Researcher: The binder covers a sheet of strands, a short helix and a loop on its target, an alpha-D-phosphohexomutase C-terminal domain-containing protein from Actinomycetota.

The target sequence is MTGELSVKMDPSDGVLAVDRLRSSPPETIAGRVVAKVEDFKDANLLRLWLDEVGGAGVRLQVRPSGTEPKVKLYGEAVDMETDTLQSLLSALAAIL

The starting binder is GEVFKIGNLTIIKEGKDYSFKVYDNNKLVAVLVKGDGQYVFVFDDGIFDIDPNKPYSAKSAYADDLTDEEIEEYVKIAHDIIKLAEQ

Computed backbone of the complex, before any changes:
């Protein structure tokens, strides 16, 4: 199951929001433990693993757009319902 | 940093963690970054995990403007970069 969510904000605000998330990641998102944070700075990509790392975990990814006034969020999880994945993406968006 | 050519693309190796920037006519079009046990390849809005020991990783990212053929082509480029960098 994959999902996406875009958050509209000015490009500079998007960069700052992702920087805050990078420097102060939450311990949980919607009650799920943030097991690992991977910062791919050269790709401008922040990846969060919920519950556990790997195929059984939930992967959320965040990229500020360089050209559009939005921050893109991506989610992937095995055997998760679409509404649940979208709720996790919405919870991450609320932190931005 | 080390420079390679793959077709019309110029690849520049940068950074401590084997970051590779991919240029087409001086425009940055993709980035390949070594992660923990895999590489992450970012091309346009597409995000791909590349297993250096397998031709493809799981397709996990959104590529709104990319065809399956373009995705396959760029995944092959990522593997070519990895092969050149590890030799």
């Amino acid at each position: 199951m994959t999902g996406e969510l875009s958050v509209k904000m000015d490009p500079s605000d998007g960069v700052l929001a992702v920087d805050r998330l990078r420097s102060s990641p939450p311990e949980t998102i919607a009650g799920r433990v943030v097991a690992k944070v991977e910062d791919f700075k050269d790709a401008n990509l922040l990846r969060l693993w919920l519950d556990e790392v790997g195929g059984a975990g939930v992967r959320l990814q965040v990229r500020p757009s360089g050209t559009e006034p939005k921050v893109k969020l991506y989610g992937e999880a095995v055997d998760m319902e679409t509404d649940t994945l979208q709720s996790l993406l919405s919870a991450l968006a609320a932190i931005l | 940093g080390e420079v390679f050519k793959i077709g019309n693309l110029t690849i520049i190796k940068e950074g401590k963690d084997y970051s590779f920037k991919v240029y087409d006519n001086n425009k940055l079009v993709a980035v390949l970054v070594k992660g923990d046990g895999q590489y992450v390849f970012v091309f346009d809005d597409g995000i791909f995990d590349i297993d250096p020991n397998k031709p493809y990783s799981a397709k996990s990212a959104y590529a709104d403007d990319l065809t399956d053929e373009e995705i396959e082509e760029y995944v092959k480029i990522a593997h070519d970069i990895i092969k050149l960098a590890e030799q």

Modeller: That surface mixes charged side chains with hydrophobic patches. All structures and binding effects here are computed predictions, not laboratory measurements.

Researcher: What comes of valine in place of the binder's Phe43, in strand 5?

Modeller: Predicted binding is essentially unchanged, so the parent sequence, the best so far, stays. Phenylalanine has no steady contact, and valine adds only a backbone hydrogen bond to target Arg63.

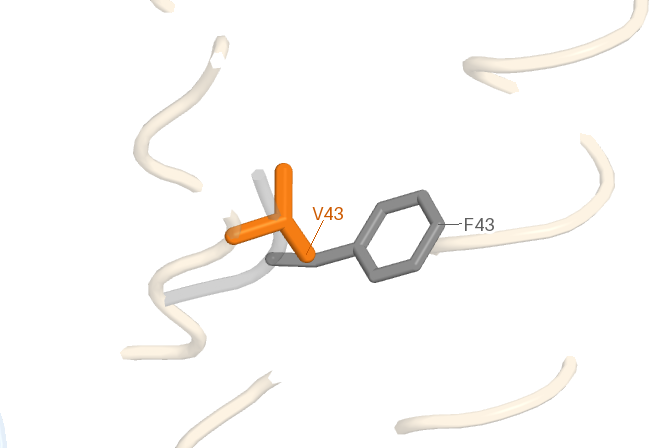
Valine in place of Phe43, with old side chains gray, new ones orange and target residues blue, though none is close enough to appear here. Each close-up shows one of several predicted models, with close polar atoms joined by dashes; the text goes by what most predictions agree on, which may be fewer bonds.

Researcher: And lysine in place of Ser60 with phenylalanine in place of Tyr62, in strand 7?

Modeller: The pair is computed to be neutral and is dropped. Position 60 contributes little contact either way, while phenylalanine keeps tyrosine's packing on target Glu4 and Tyr74 but loses Thr2 and Gly3.

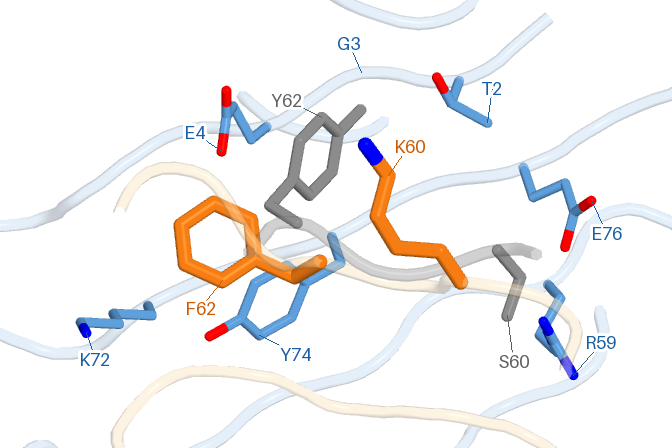
Lysine in place of Ser60 and phenylalanine in place of Tyr62, near target Glu4, Tyr74 and Glu76.

Researcher: Leucine in place of loop residue Asp44, with asparagine in place of Lys59?

Modeller: That variant is less likely to bind, by the model, and has no reliable placement. Asp44's backbone bonds to target Arg63, whereas Lys59 only grazes target Glu76. Leucine may suit this polar spot poorly, but neither change is isolated.

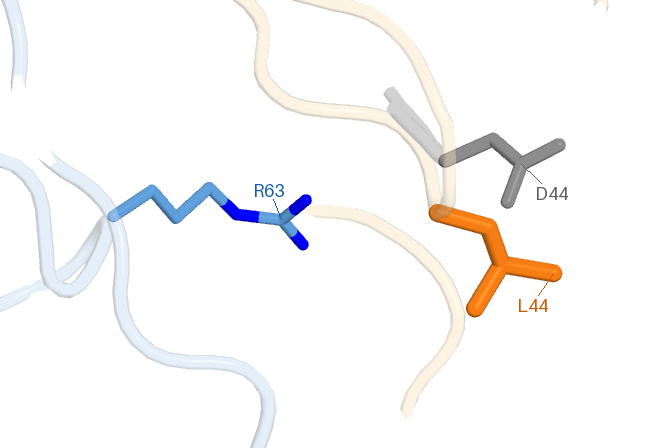
Leucine in place of Asp44, beside target Arg63.

Researcher: Methionine in place of Ser19, in strand 3?

Modeller: It is predicted to diminish binding, and the complex becomes uncertain. Serine hydrogen-bonds to Asp42 in the target's helix; methionine is larger and lacks the hydroxyl, and either difference could matter.

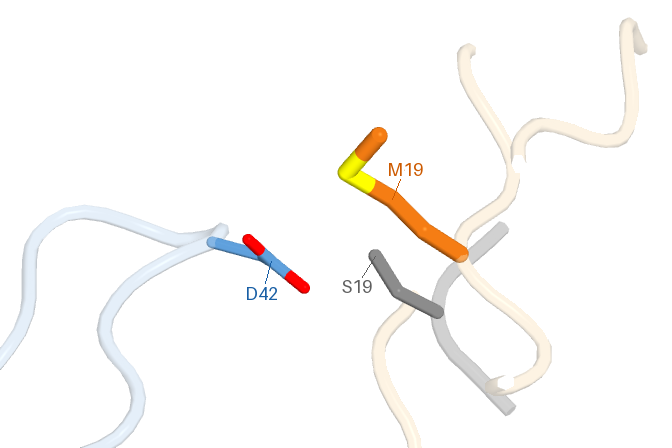
Methionine in place of Ser19, beside target Asp42.

Researcher: Lysine in place of Gly35, in strand 4?

Modeller: This is expected to enhance affinity, and it joins the parent sequence. Glycine hardly reaches target Phe40. Lysine lays its long side chain against that residue and hydrogen-bonds to the backbone of target Asp39. Binder Gln38 also gains contacts with target Glu38 and Phe40.

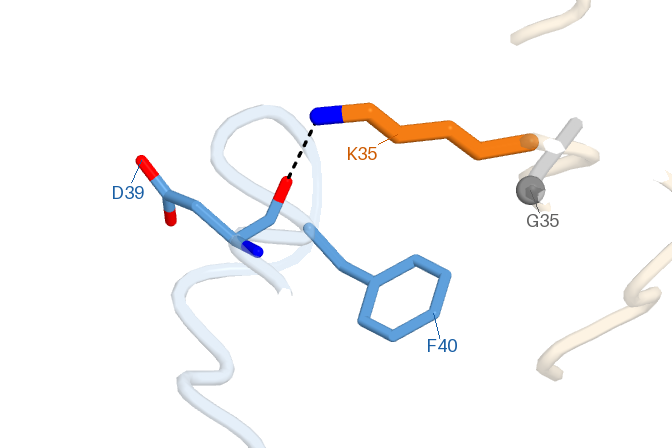
Lysine in place of Gly35, with target Asp39 and Phe40.

Researcher: Arginine in place of Val33 and phenylalanine in place of Val40, in strands 4 and 5?

Modeller: Together they are computed to be strongly unfavorable, with no dependable binding position. Both valines rest on target Phe40, and Val33 also covers target Asp42 and Ala43. Larger side chains probably crowd this patch.

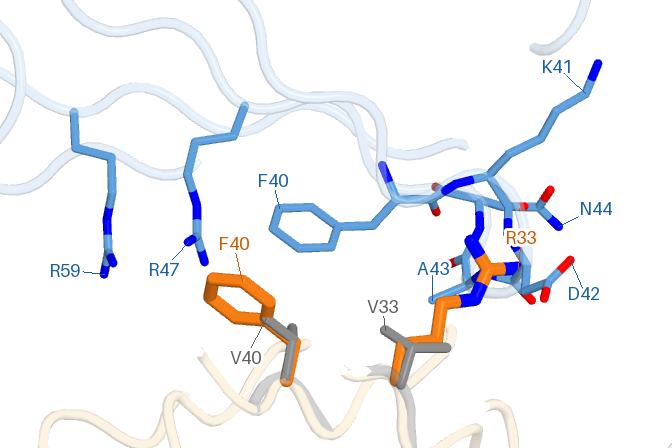
Arginine in place of Val33 and phenylalanine in place of Val40, overlaid on the earlier pose near target Phe40, Asp42 and Ala43.

Researcher: Glutamate in place of Gln38, in strand 5, with aspartate in place of Ser60?

Modeller: The model makes this binder less likely to bind. Glutamine hydrogen-bonds to target Glu38 and Arg47; glutamate forms a salt bridge with the arginine but faces a like charge in the target's Glu38. Position 60 also loses the hydrogen bond it now makes to target Arg59, so either change could be responsible.

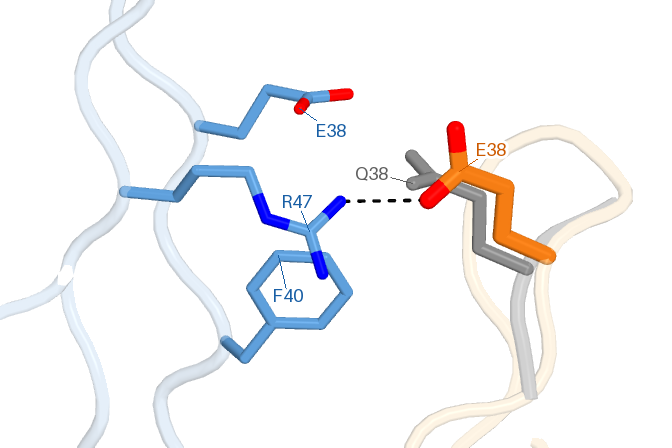
Glutamate in place of Gln38, near target Glu38, Phe40 and Arg47.

Researcher: Valine in place of Phe43 again, now with methionine in place of Tyr62?

Modeller: The combination is predicted to boost binding, and both changes carry forward. Tyrosine packs on target Thr2 and Tyr74, while flexible methionine lies along Tyr74, Gly75 and Glu76. Position 43 loses the backbone bond it has in this parent to target Arg63, but binder Asp44 gains a salt bridge there. Valine's earlier neutrality points toward methionine, though the parent sequence differs.

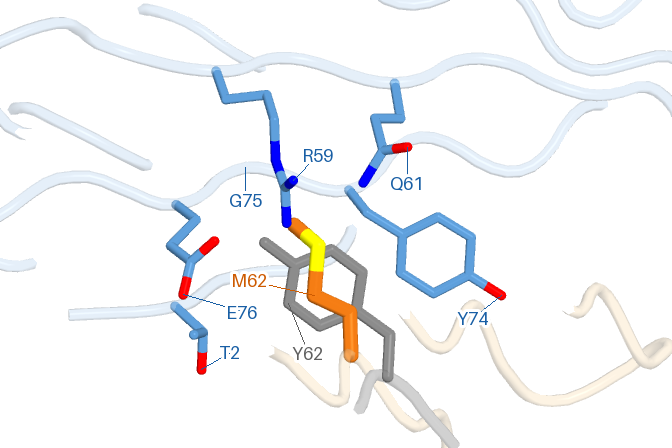
Methionine in place of Tyr62, with target Tyr74, Gly75 and Glu76.

Researcher: Serine in place of Asp49, in strand 6?

Modeller: Affinity is expected to fall sharply. Aspartate forms salt bridges with target Arg47 and Arg59, whereas serine offers only a hydrogen bond to Arg59. The paired arginines appear to need a negative partner.

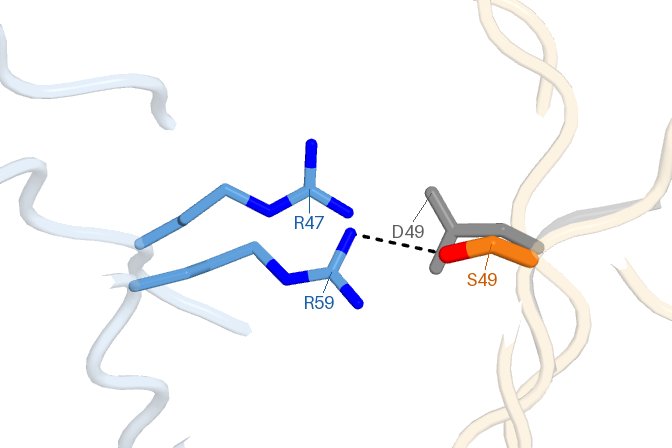
Serine in place of Asp49, facing target Arg47 and Arg59.

Researcher: Alanine in place of Ser19 with leucine in place of Val33?

Modeller: These are predicted to diminish binding greatly. Alanine still touches target Asp42 but cannot make serine's hydrogen bond. Leucine adds contact with target Phe40, while binder Gln38 loses it. The missing hydroxyl, the added bulk or both may be the cause.

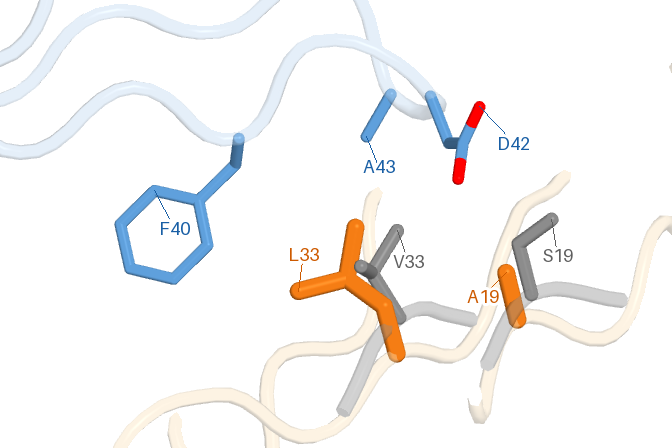
Alanine in place of Ser19 and leucine in place of Val33, near target Phe40, Asp42 and Ala43.

Researcher: Aspartate in place of Ser19 with isoleucine in place of Val42, in strand 5?

Modeller: This variant is far less likely to bind, by the model, which cannot place it confidently. Aspartate would put a negative charge beside target Asp42, and isoleucine might overfill the space where valine meets target Ala43 and Arg63.

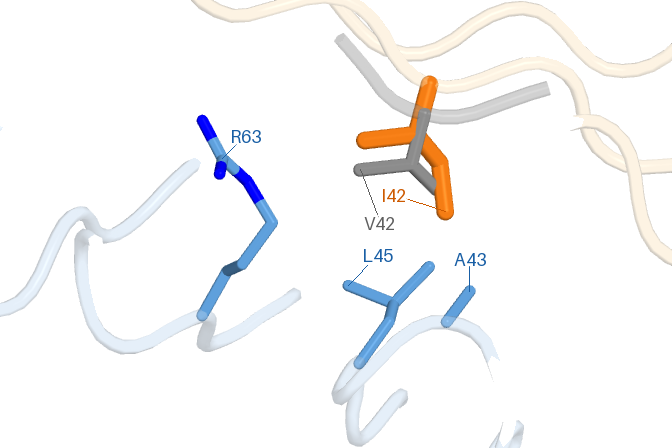
Isoleucine in place of Val42, near target Ala43, Leu45 and Arg63.

Researcher: Glutamate in place of Ile47, in strand 6, with glutamine in place of Lys76, in helix 1?

Modeller: The pair is computed to be favorable and enters the parent sequence. Isoleucine packs on target Leu45, Gln61, Arg63 and Tyr74. Glutamate gives up Leu45 but hydrogen-bonds to Gln61 and forms a salt bridge with Arg63, as binder Asp44 loses its own. Position 76 has no steady contact either way, so glutamate is the likelier cause, though it is not isolated.

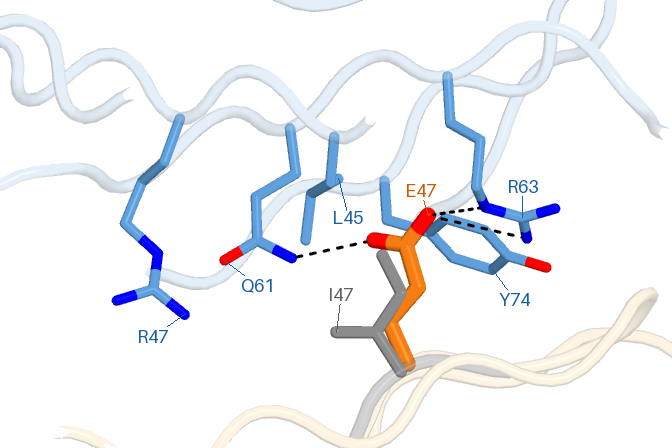
Glutamate in place of Ile47, with target Gln61, Arg63 and Tyr74.

Researcher: Phenylalanine in place of Met62?

Modeller: That is expected to reduce affinity. The ring keeps methionine's partners and adds target Arg59, so its own contacts do not explain the result. Elsewhere, binder Val33 and Asp64 lose some packing, perhaps because the rigid ring shifts the fit.

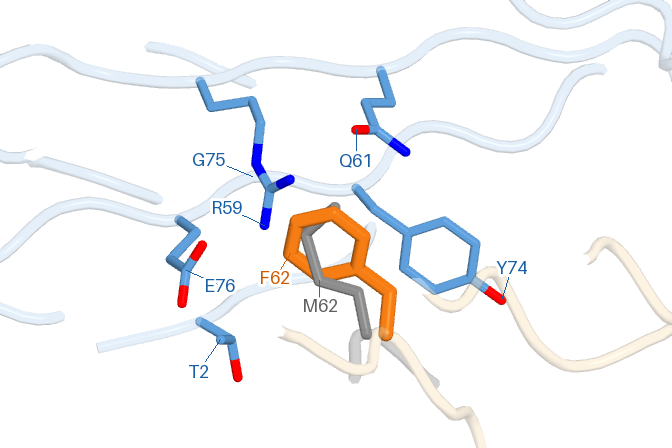
Phenylalanine in place of Met62, near target Arg59, Gln61 and Tyr74.

Researcher: Isoleucine in place of Val42 with alanine in place of Asp44?

Modeller: A large loss of binding is predicted, without a trustworthy complex. By now Asp44 hydrogen-bonds to Ser65 and Thr67 in the target's loop and forms a salt bridge with target Lys72. Alanine's side chain can do neither, although crowding by isoleucine may contribute.

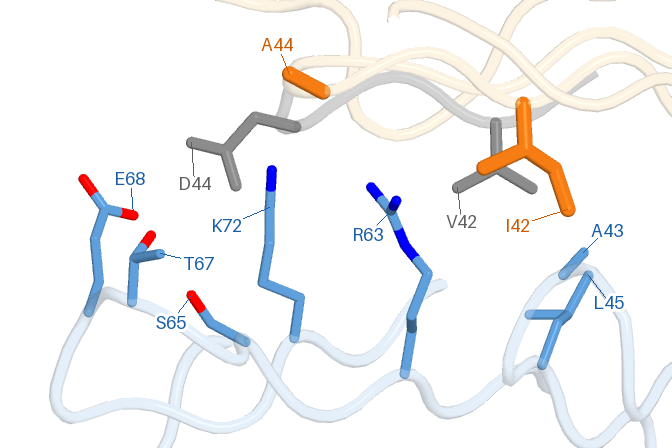
Isoleucine in place of Val42 and alanine in place of Asp44, near target Arg63, Ser65, Thr67 and Lys72.

Researcher: Glutamine in place of Glu47 with asparagine in place of Asp64, in a loop?

Modeller: The two amides are computed to be highly unfavorable. Glutamine keeps the hydrogen bond to target Gln61 but loses the salt bridge to Arg63. Asparagine hydrogen-bonds to target Glu4 but gives up aspartate's contacts with Lys72 and Tyr74. Binder Asp44 loses its bridge to that lysine too.

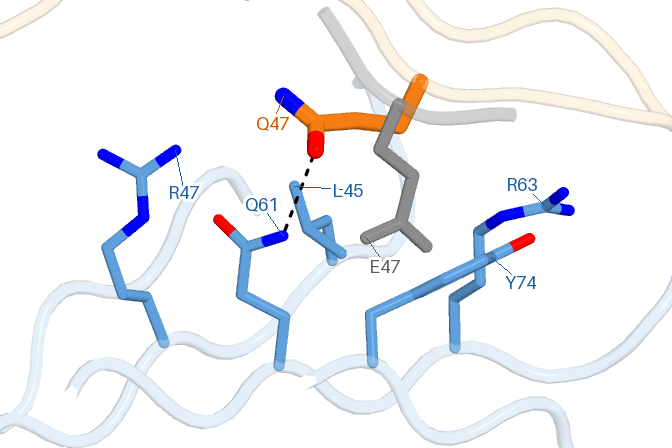
Glutamine in place of Glu47, near target Leu45, Gln61 and Arg63.

Researcher: Glutamate in place of Gly46 with asparagine in place of Asp49, both in strand 6?

Modeller: By the model, this is much less likely to bind, and its position is unresolved. Asparagine removes the charge facing target Arg47 and Arg59, as serine does. Glutamate might also be cramped where glycine skims target Arg63 and Tyr74.

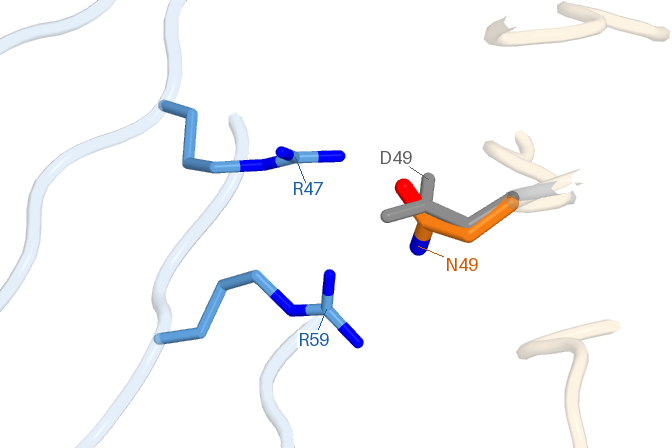
Asparagine in place of Asp49, overlaid on the earlier pose beside target Arg47 and Arg59.

Researcher: Serine in place of Asp64?

Modeller: Expected affinity stays about level, so aspartate remains. Serine keeps the hydrogen bond to target Tyr74 and sheds both the attraction to Lys72 and the repulsion from Glu4, which may cancel. This suggests that in the amide trial, losing Glu47's charge matters more than losing Asp64's.

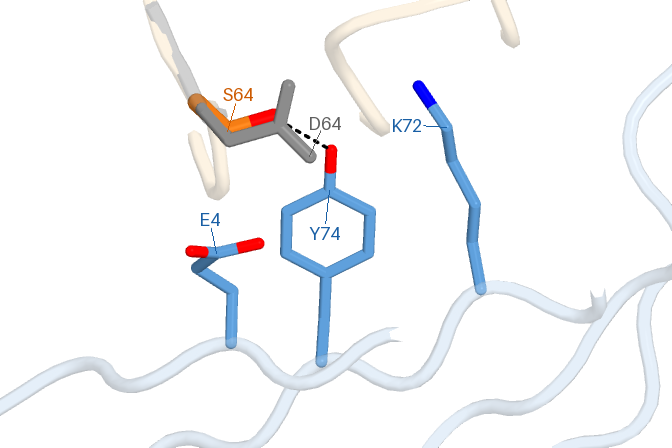
Serine in place of Asp64, with target Glu4, Lys72 and Tyr74.

Researcher: Methionine in place of Val33 with lysine in place of Gln38?

Modeller: They are expected to reduce affinity substantially, and no convincing complex emerges. Methionine may crowd the patch around target Phe40, while lysine would bring a positive charge near target Arg47, where glutamine hydrogen-bonds.

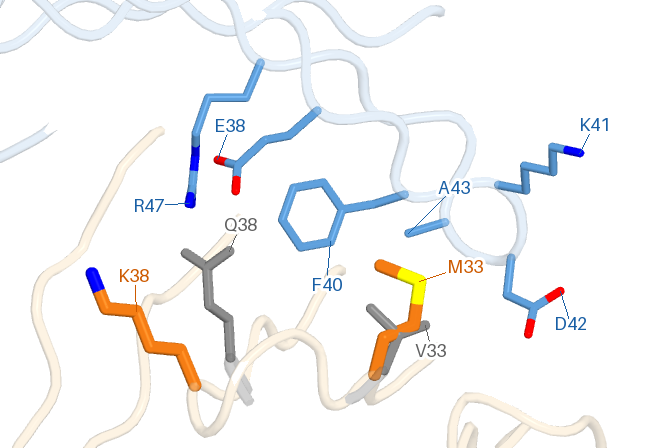
Methionine in place of Val33 and lysine in place of Gln38, near target Glu38, Phe40 and Arg47.

Researcher: Which design comes out best overall?

Modeller: The parent sequence carrying Lys35, Val43, Glu47, Met62 and Gln76. It is predicted to bind far better than the start, with a confidently modelled interface.

Its sequence is GEVFKIGNLTIIKEGKDYSFKVYDNNKLVAVLVKKDGQYVFVVDDGEFDIDPNKPYSAKSAMADDLTDEEIEEYVQIAHDIIKLAEQ

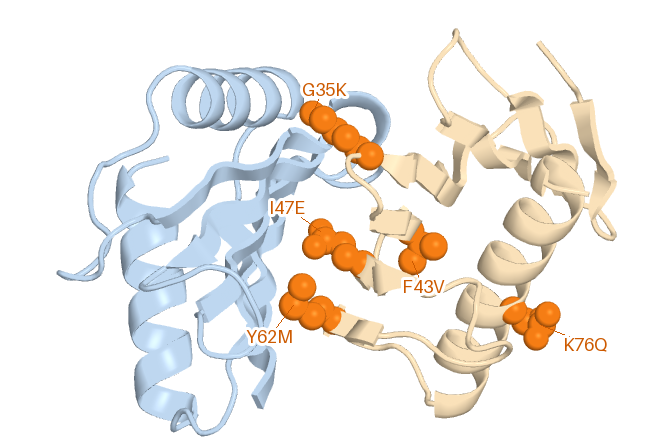
The final complex, with the target pale blue, the binder pale orange and side chains that differ from the start as orange spheres.

Researcher: What does this target want from a binder?

Modeller: The predictions favor acidic side chains facing its basic ones: binder Asp49 against target Arg47 and Arg59, Glu47 against Arg63, and Asp44 against Lys72. Around the target's Phe40 and helix, they favor compact valines at binder positions 33, 40 and 42, a small hydrogen-bonding serine at 19, neutral glutamine at 38 and lysine's reach at 35. Over target Tyr74, flexible methionine at 62 is preferred to phenylalanine, while 64 accepts aspartate or serine.

They argue against neutralizing the acids at 44, 47 and 49, enlarging those valines, replacing Ser19 or charging position 38. Most of those warnings come from paired changes; the clearest evidence from single changes supports Ser19, Lys35, Asp49 and Met62.